# Side-chain replacements in a minibinder for an FHA domain-containing protein

The target is an FHA domain-containing protein from an unclassified Nitrospirota bacterium, possibly just one domain of it.

Target sequence: MKRTNKPEDETRIGGPAAPEQKIPSRLQASLVILEGKVPGMEYALTKTYTVIGRDKSADIMPTDSRISRRHAVIVYLDDSYILKDLDSTNGTVMNGAFIKQANLRHGDKFRIGETTFQFVVQENPRNTTYEIE

The starting binder is a helical protein of 81 residues: MSEEEYREALSWINRLLILITESEEEYYRLEGELREILEGGEPDPEIKFERAHAALARYAKANPDGRRGLRRFFERFLRAQ

Predicted complex (target, then binder):
Amino acid sequence: MKRTNKPEDETRIGGPAAPEQKIPSRLQASLVILEGKVPGMEYALTKTYTVIGRDKSADIMPTDSRISRRHAVIVYLDDSYILKDLDSTNGTVMNGAFIKQANLRHGDKFRIGETTFQFVVQENPRNTTYEIE
Amino acid sequence: MSEEEYREALSWINRLLILITESEEEYYRLEGELREILEGGEPDPEIKFERAHAALARYAKANPDGRRGLRRFFERFLRAQ
Repeated sequence: MKRTNKPEDETRIGGPAAPEQKIPSRLQASLVILEGKVPGMEYALTKTYTVIGRDKSADIMPTDSRISRRHAVIVYLDDSYILKDLDSTNGTVMNGAFIKQANLRHGDKFRIGETTFQFVVQENPRNTTYEIE
Repeated sequence: MSEEEYREALSWINRLLILITESEEEYYRLEGELREILEGGEPDPEIKFERAHAALARYAKANPDGRRGLRRFFERFLRAQ
């Protein structure tokens, strides 16, 4: 019998099923909730592609009914963290303005729904028992 | 190109796909084009990735993160051997 010639896991190029890479271990990045239902909650950012939303398929699911099912994504590419709104209902706010896409730097804050996050990143080139380059 | 490089290139393409498209409709249109290119009959992965790069470039327009990512993709995976 002819297979589709396309095993689902091998040939997918879009969405969450695509091949996944990890952010270099020398980078310790996270989102911390500053305002919302669970202030102080911290989410590690270890994947190169992290979806924030209400849907169970999201990587980060804040308790907030005003967040879209797939609200925003944080992409790590070329030593940059990029926050992108995924055409959400209520938008993504950074520095007092709605954004579609913006670079994140350490300490930057953004709001989705009623939840405010702070992006925190630390580079630690001699952090581990063996230094990872 | 090695198996690891192939996977890295695909991961890079997936990230560029989400970064440069501005709607769900645009995303699925470009995803379809990329799938046809990458899963088609062309045996040379470098030719496939050259075509994928060109398709992404048509959608990137003036998106600075997208254009930078495309330049770095070219430098990383498509420079002459």

The target's site combines strand residues, including Y49, V75, L77, I82, K84 and Q101, with loop residues such as I13, P19, T48 and D78. All structures here are computer models, and every outcome is predicted from them rather than measured.

Each step makes replacements in the baseline, the best design so far. Residues belong to the binder unless assigned to the target.

## Step 1: L19R

How does L19R rate as a change to binding?

Result: Very harmful, the prediction says. L19, in helix 1, rests against the target's V75 and I82, and its backbone hydrogen-bonds to the target's K84. The variant has no reliable pose, plausibly because a charge suits this nonpolar patch poorly.

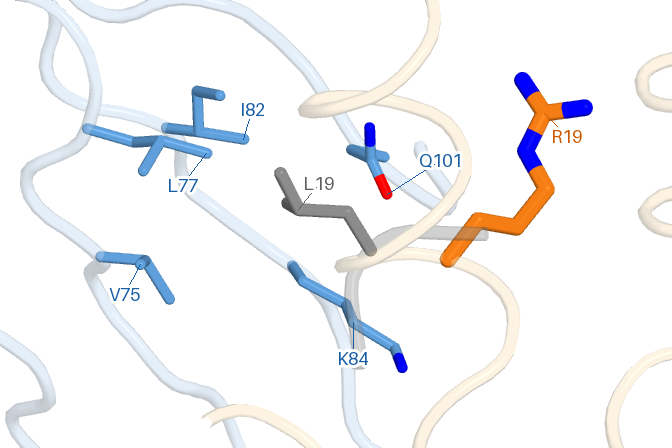
L19R near the target's V75, I82 and K84, with the old side chain gray, the new orange and target residues blue. Here and below, any dashes link polar atoms that lie close in one sampled model; the text goes by what most predictions agree on, which may be fewer bonds.

## Step 2: L19N

How does L19N affect the bound state?

Result: It is predicted to be greatly destabilised, and no dependable pose emerges. Asparagine is uncharged and near leucine's size, so the target's V75 and I82 appear to need a hydrophobic partner.

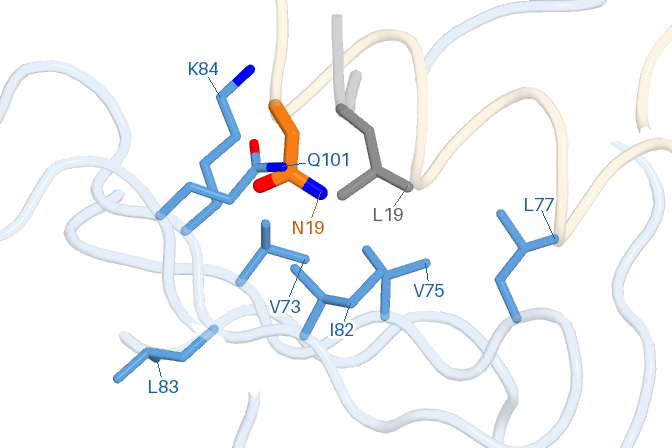
L19N overlaid on the earlier pose, near the target's V75 and I82.

## Step 3: E39P

Does the E39P variant gain or lose affinity relative to the baseline?

Result: It loses much predicted affinity. E39, in helix 2, lies against the target's T11, and the variant's placement is uncertain. Proline lacks the backbone NH that helices use, so it may distort the binder itself.

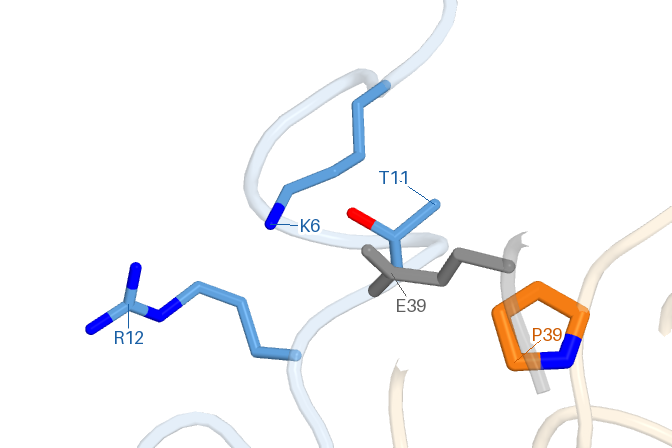
E39P overlaid on the earlier pose, near the target's T11 and R12.

## Step 4: S11T+E31V

Is binding preserved, improved or reduced following S11T+E31V?

Result: Sharply reduced in the model, with no trustworthy pose. S11 (helix 1) meets the target's Q21, and E31 (helix 2) the target's I13 and G14. Both new residues are beta-branched, which helices tend to disfavor, but neither can be singled out.

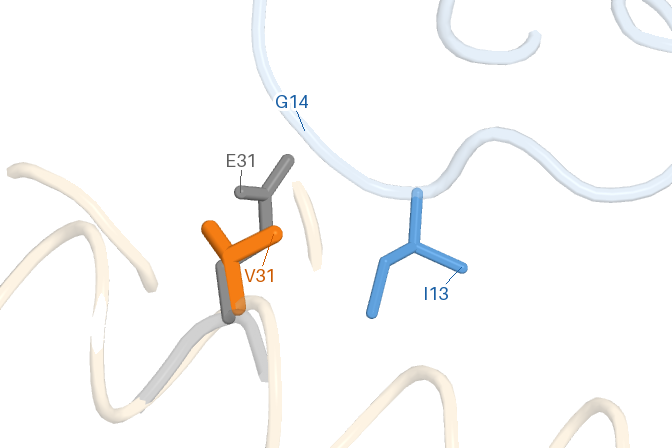
E31V overlaid on the earlier pose, near the target's I13 and G14.

## Step 5: N14F+R35Y

Does N14F+R35Y make the association less stable?

Result: Yes, predicted stability falls. N14 (helix 1) touches the target's I13 and A18 and hydrogen-bonds to its G14 backbone. R35 (helix 2) meets the target's I13, near its like-charged R12. With both aromatic replacements the pose is unresolved, leaving the cause unclear.

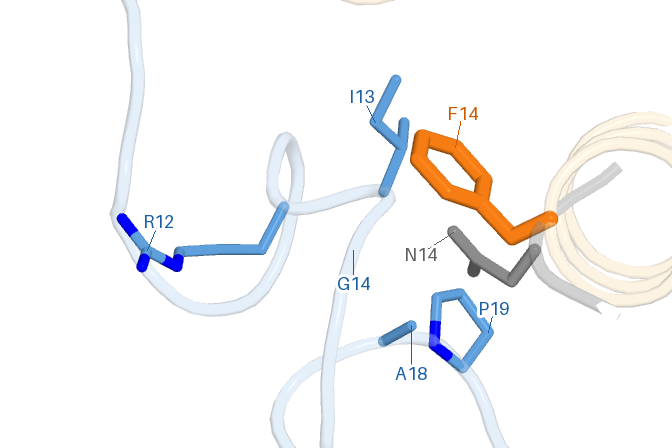
N14F overlaid on the earlier pose, near the target's I13, G14 and A18.

## Step 6: S11R+R72E

What is the net effect of S11R+R72E on binding?

Result: A large predicted loss, without a credible pose. R72, in helix 4, forms a salt bridge with the target's D78, which glutamate would probably repel. Arginine at 11 could also crowd the target's Q21.

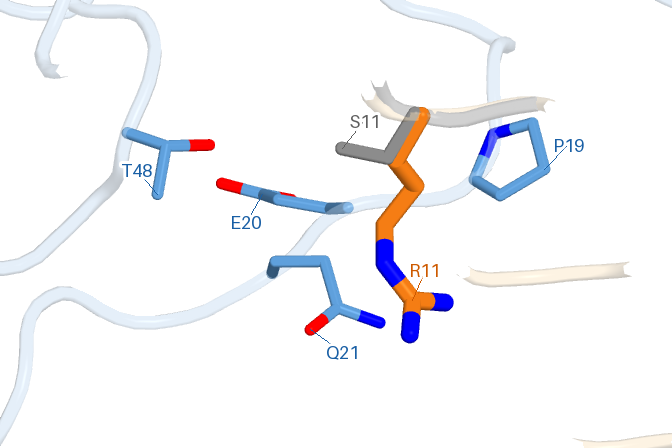
S11R overlaid on the earlier pose, near the target's P19 and Q21.

## Step 7: N14F

How does N14F alone rate as a change to binding?

Result: Beneficial, by prediction, and it joins the baseline. The pose shifts, and F14 trades asparagine's contacts for one with the target's P19, whose ring plausibly suits an aromatic neighbor. L10 leaves the target's P19, L34 leaves its I13, and R35 moves away from its R12, perhaps easing repulsion. Step 5's loss therefore seems due to R35Y, alone or in combination.

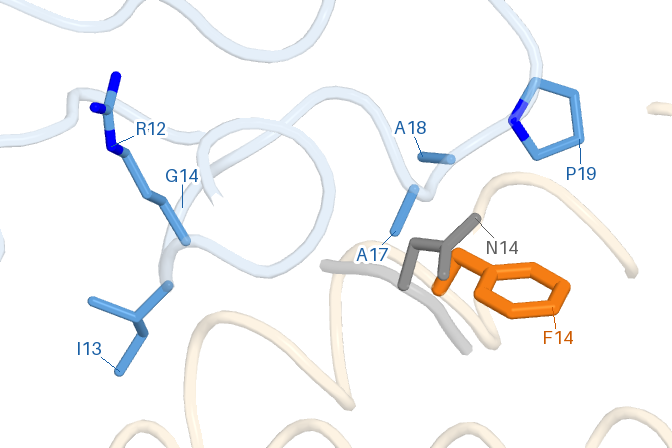
N14F near the target's I13, A18 and P19.

## Step 8: S23V+Y27I

How does S23V+Y27I affect the bound state?

Result: The model has it strongly destabilised and cannot place the binder reliably. Loop residue S23 only grazes the target's I13, while Y27 (helix 2) lies against it. Losing the ring may matter, as may altering the loop.

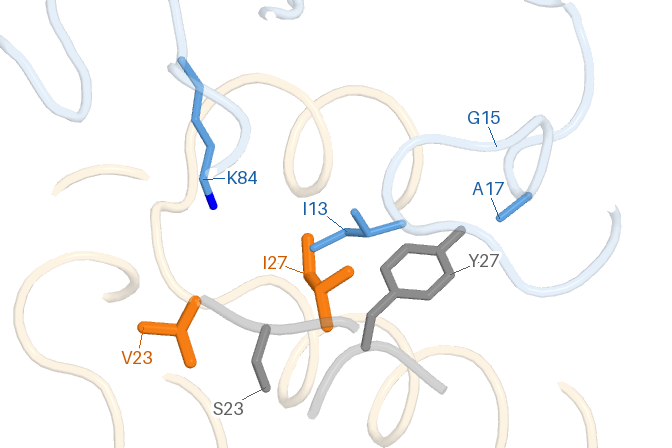
S23V+Y27I overlaid on the earlier pose, near the target's I13 and G15.

## Step 9: I18K

Does the I18K variant gain or lose affinity?

Result: Predicted affinity drops steeply. I18, in helix 1, sits against the target's Y49, with a backbone hydrogen bond to its K84. No convincing pose remains, perhaps because lysine brings charge to a largely nonpolar contact.

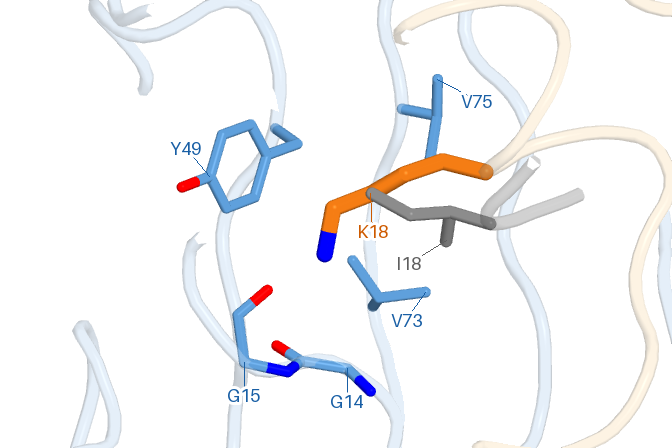
I18K overlaid on the earlier pose, near the target's Y49 and V75.

## Step 10: R15N

Is binding preserved, improved or reduced following R15N?

Result: Greatly reduced, as modelled. R15, in helix 1, lies along the target's T48 and V75 and hydrogen-bonds to its Y76 backbone. Asparagine still meets the target's V75 but bonds to its T48 instead, apparently a poor exchange.

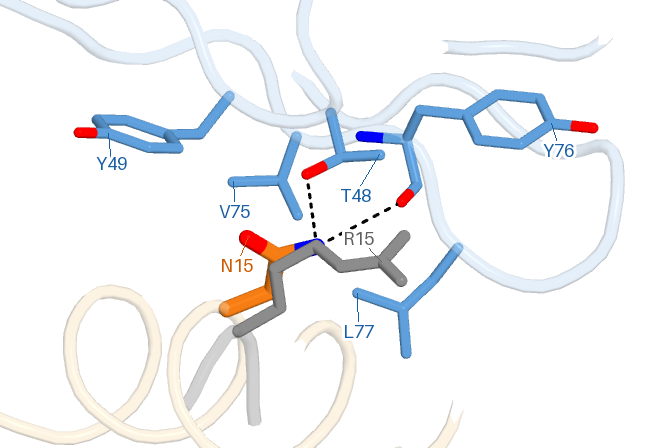
R15N near the target's T48, V75 and Y76.

## Step 11: R15K

Does R15K make the association less stable?

Result: Yes, it is computed to be less stable. Lysine keeps arginine's contacts, including the bond to the target's Y76, and adds one with its L77. The contacts do not explain the loss, though arginine's flat guanidinium group may fit better.

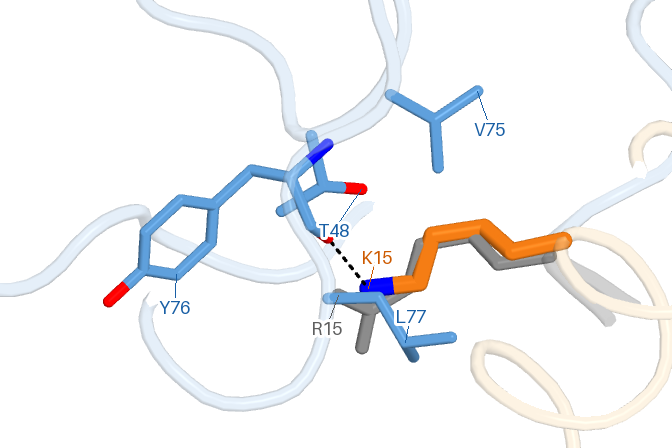
R15K near the target's T48, V75, Y76 and L77.

## Step 12: L19V

What is the net effect of L19V on binding?

Result: A heavy predicted loss. In a different pose, V19 keeps the backbone bond to the target's K84 but no longer meets its V75 or I82. Together with steps 1 and 2, this suggests the position needs leucine's reach as well as its hydrophobicity.

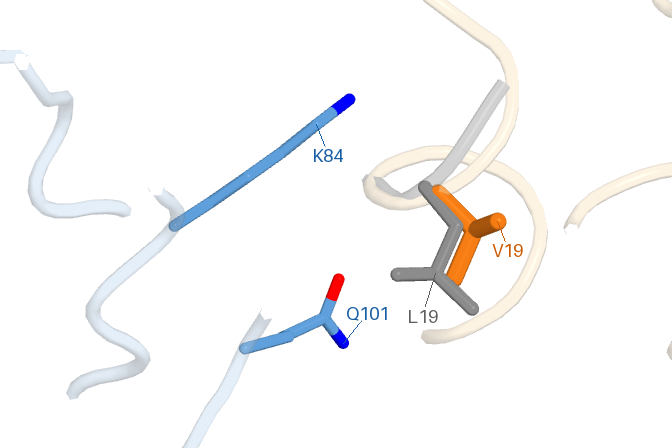
L19V near the target's K84 and Q101, with the old binder overlaid on the new pose.

## Step 13: T21Y+G66S

How does T21Y+G66S rate as a change to binding?

Result: Very harmful in the prediction, with the pose in doubt. Loop residue T21 bonds through its backbone to the target's K84, while G66 (helix 4) has no lasting target contact. Either replacement might disturb local backbone shape.

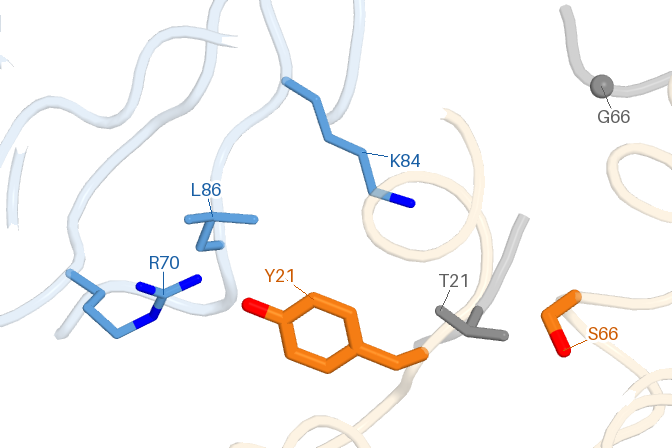
T21Y+G66S, with the target's R70, K84 and L86.

## Step 14: R15T+G69V

How does R15T+G69V affect the bound state?

Result: It is severely destabilised in the model. T15 bonds to the target's T48 instead of its Y76 and touches its V75 and L77. V69 (helix 4) rests on the target's L77, which glycine only brushed. L10 regains the target's P19, but F14 loses it, and L19 loses the target's V75. Removing arginine probably contributes, though V69 may too.

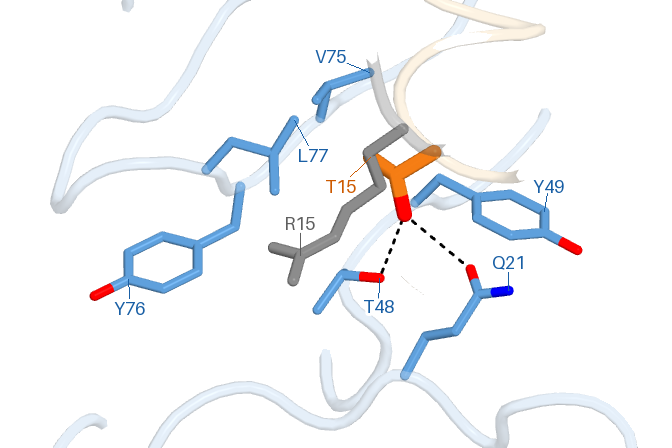
R15T near the target's T48, V75, Y76 and L77.

## Step 15: E5A+D65N

Does the E5A+D65N variant gain or lose affinity?

Result: It gains predicted affinity, and both replacements join the baseline. Position 5 (helix 1) makes no steady target contact either way. N65 (helix 4) keeps aspartate's contact with the target's I82 and bond to its Q101, and adds a bond to its N103. An amide can both donate and accept hydrogen bonds, which may help, but neither replacement is tested alone.

Elsewhere, R68 bonds to the target's S80, L10 returns to its P19, and the L19 backbone bond moves from the target's K84 to its Q101.

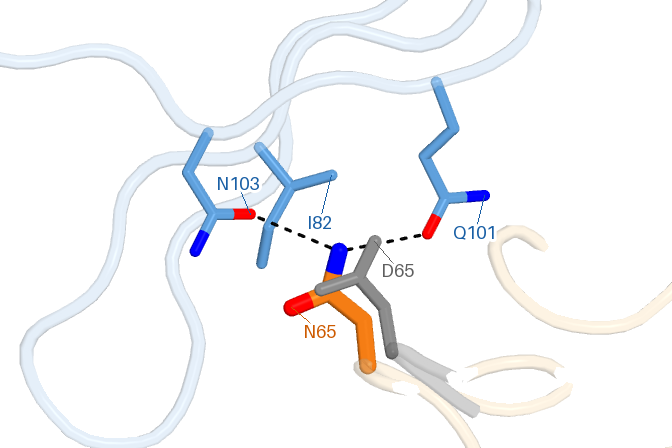
D65N near the target's I82, Q101 and N103.

## Step 16: F14Y+L16V

Is binding preserved, improved or reduced following F14Y+L16V?

Result: Reduced, the model predicts. In this baseline F14 rests on the target's A18, and L16 (helix 1) on its L77. The variant adopts another pose, where Y14 meets the target's P19 and L77 while V16 loses steady contact. The added hydroxyl or the shorter side chain could be responsible.

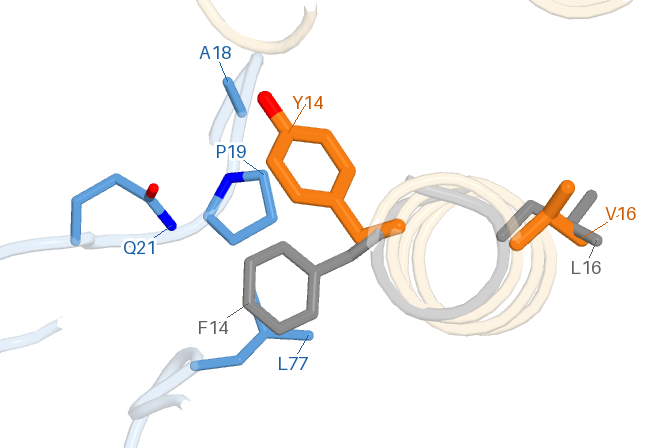
F14Y+L16V near the target's A18, P19 and L77, with the old binder overlaid on the new pose.

## Step 17: F14K+Y27W

Does F14K+Y27W make the association less stable?

Result: Yes, modelled stability declines. The pose shifts, and K14 leaves the target's A18, only skimming its T11 and I13. W27 leaves the target's I13 for its P7 and T11, bonding to the P7 backbone. Y28 bonds to the target's N5 backbone and L34 meets its I13, while L10 loses its P19. The new contacts seemingly fail to repay those lost.

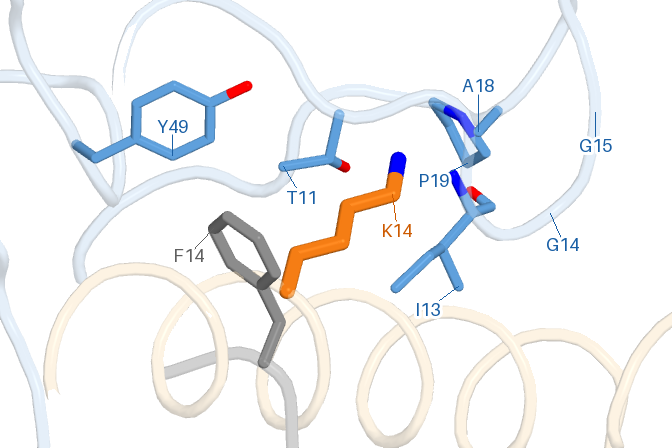
F14K near the target's T11, I13 and A18.

## Step 18: R7L+R68K

What is the net effect of R7L+R68K on binding?

Result: A large computed loss, with no settled pose. R7 (helix 1) just brushes the target's P19 and Q21, whereas R68 (helix 4) forms a salt bridge with its D78 and bonds to its S80. Lysine may struggle to serve both partners, though R7L could contribute.

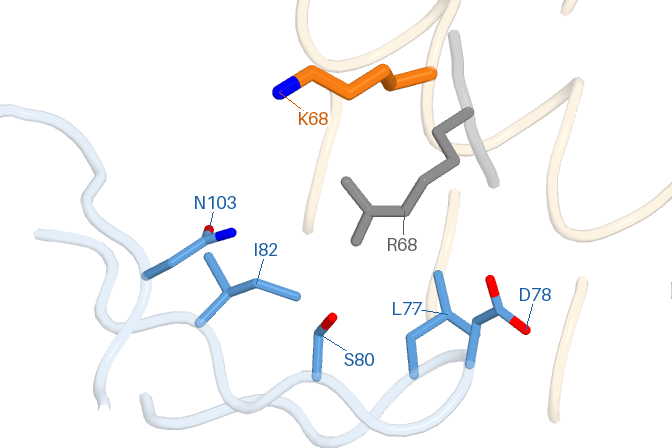
R68K overlaid on the earlier pose, near the target's D78 and S80.

## Step 19: R15A

How does R15A rate as a change to binding?

Result: Harmful, according to the prediction. Alanine loses the target's T48 and the bond to its Y76, and barely reaches its V75 and L77. S11 gains a bond to the target's T48 and Y28 meets its R12, but L10, F14 and N65 lose the target's P19, A18 and N103, respectively. The loss is milder than asparagine's from an earlier baseline, so length alone seems not to explain arginine's advantage.

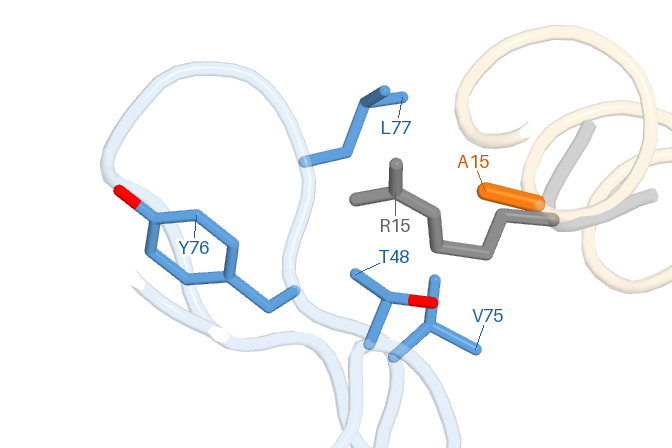
R15A near the target's T48, V75, Y76 and L77.

## The resulting design

The best design carries E5A+N14F+D65N. Its predicted binding is far better than the starting binder's, and its interface is modelled with confidence.

Final sequence: MSEEAYREALSWIFRLLILITESEEEYYRLEGELREILEGGEPDPEIKFERAHAALARYAKANPNGRRGLRRFFERFLRAQ

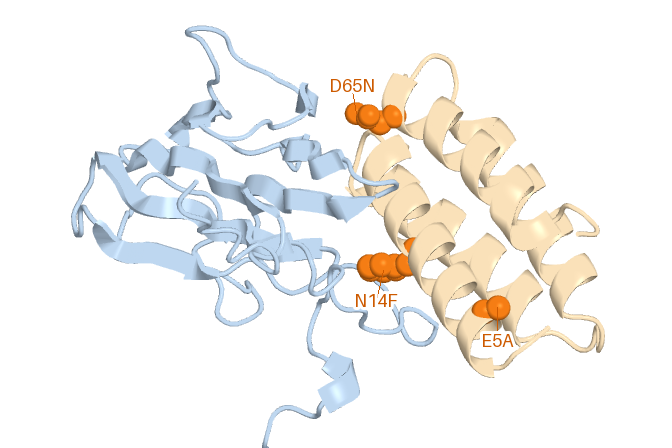
The final complex, with the target pale blue, the binder pale orange and side chains differing from the start as orange spheres.

## What this target wants from a binder

In helix 1, the predictions favor leucine at 19 against the target's V75 and I82, and isoleucine at 18 against its Y49 and I13. They favor arginine at 15, spanning the target's T48, V75 and L77 and bonding to its Y76 backbone, and phenylalanine at 14 beside its A18 and P19.

In helix 4, they favor arginines at 68 and 72 facing the target's D78, and asparagine at 65 between its Q101 and N103, although this evidence comes from paired replacements. The same caveat applies to keeping L16 on the target's L77, Y27 on its I13 and T21 by its K84.

The predictions disfavor charge at 18, polar or shorter residues at 19, proline at 39 and every alternative tried at 15. Even conservative replacements such as R15K and L19V lower predicted binding, so shape appears to matter alongside charge and hydrophobicity.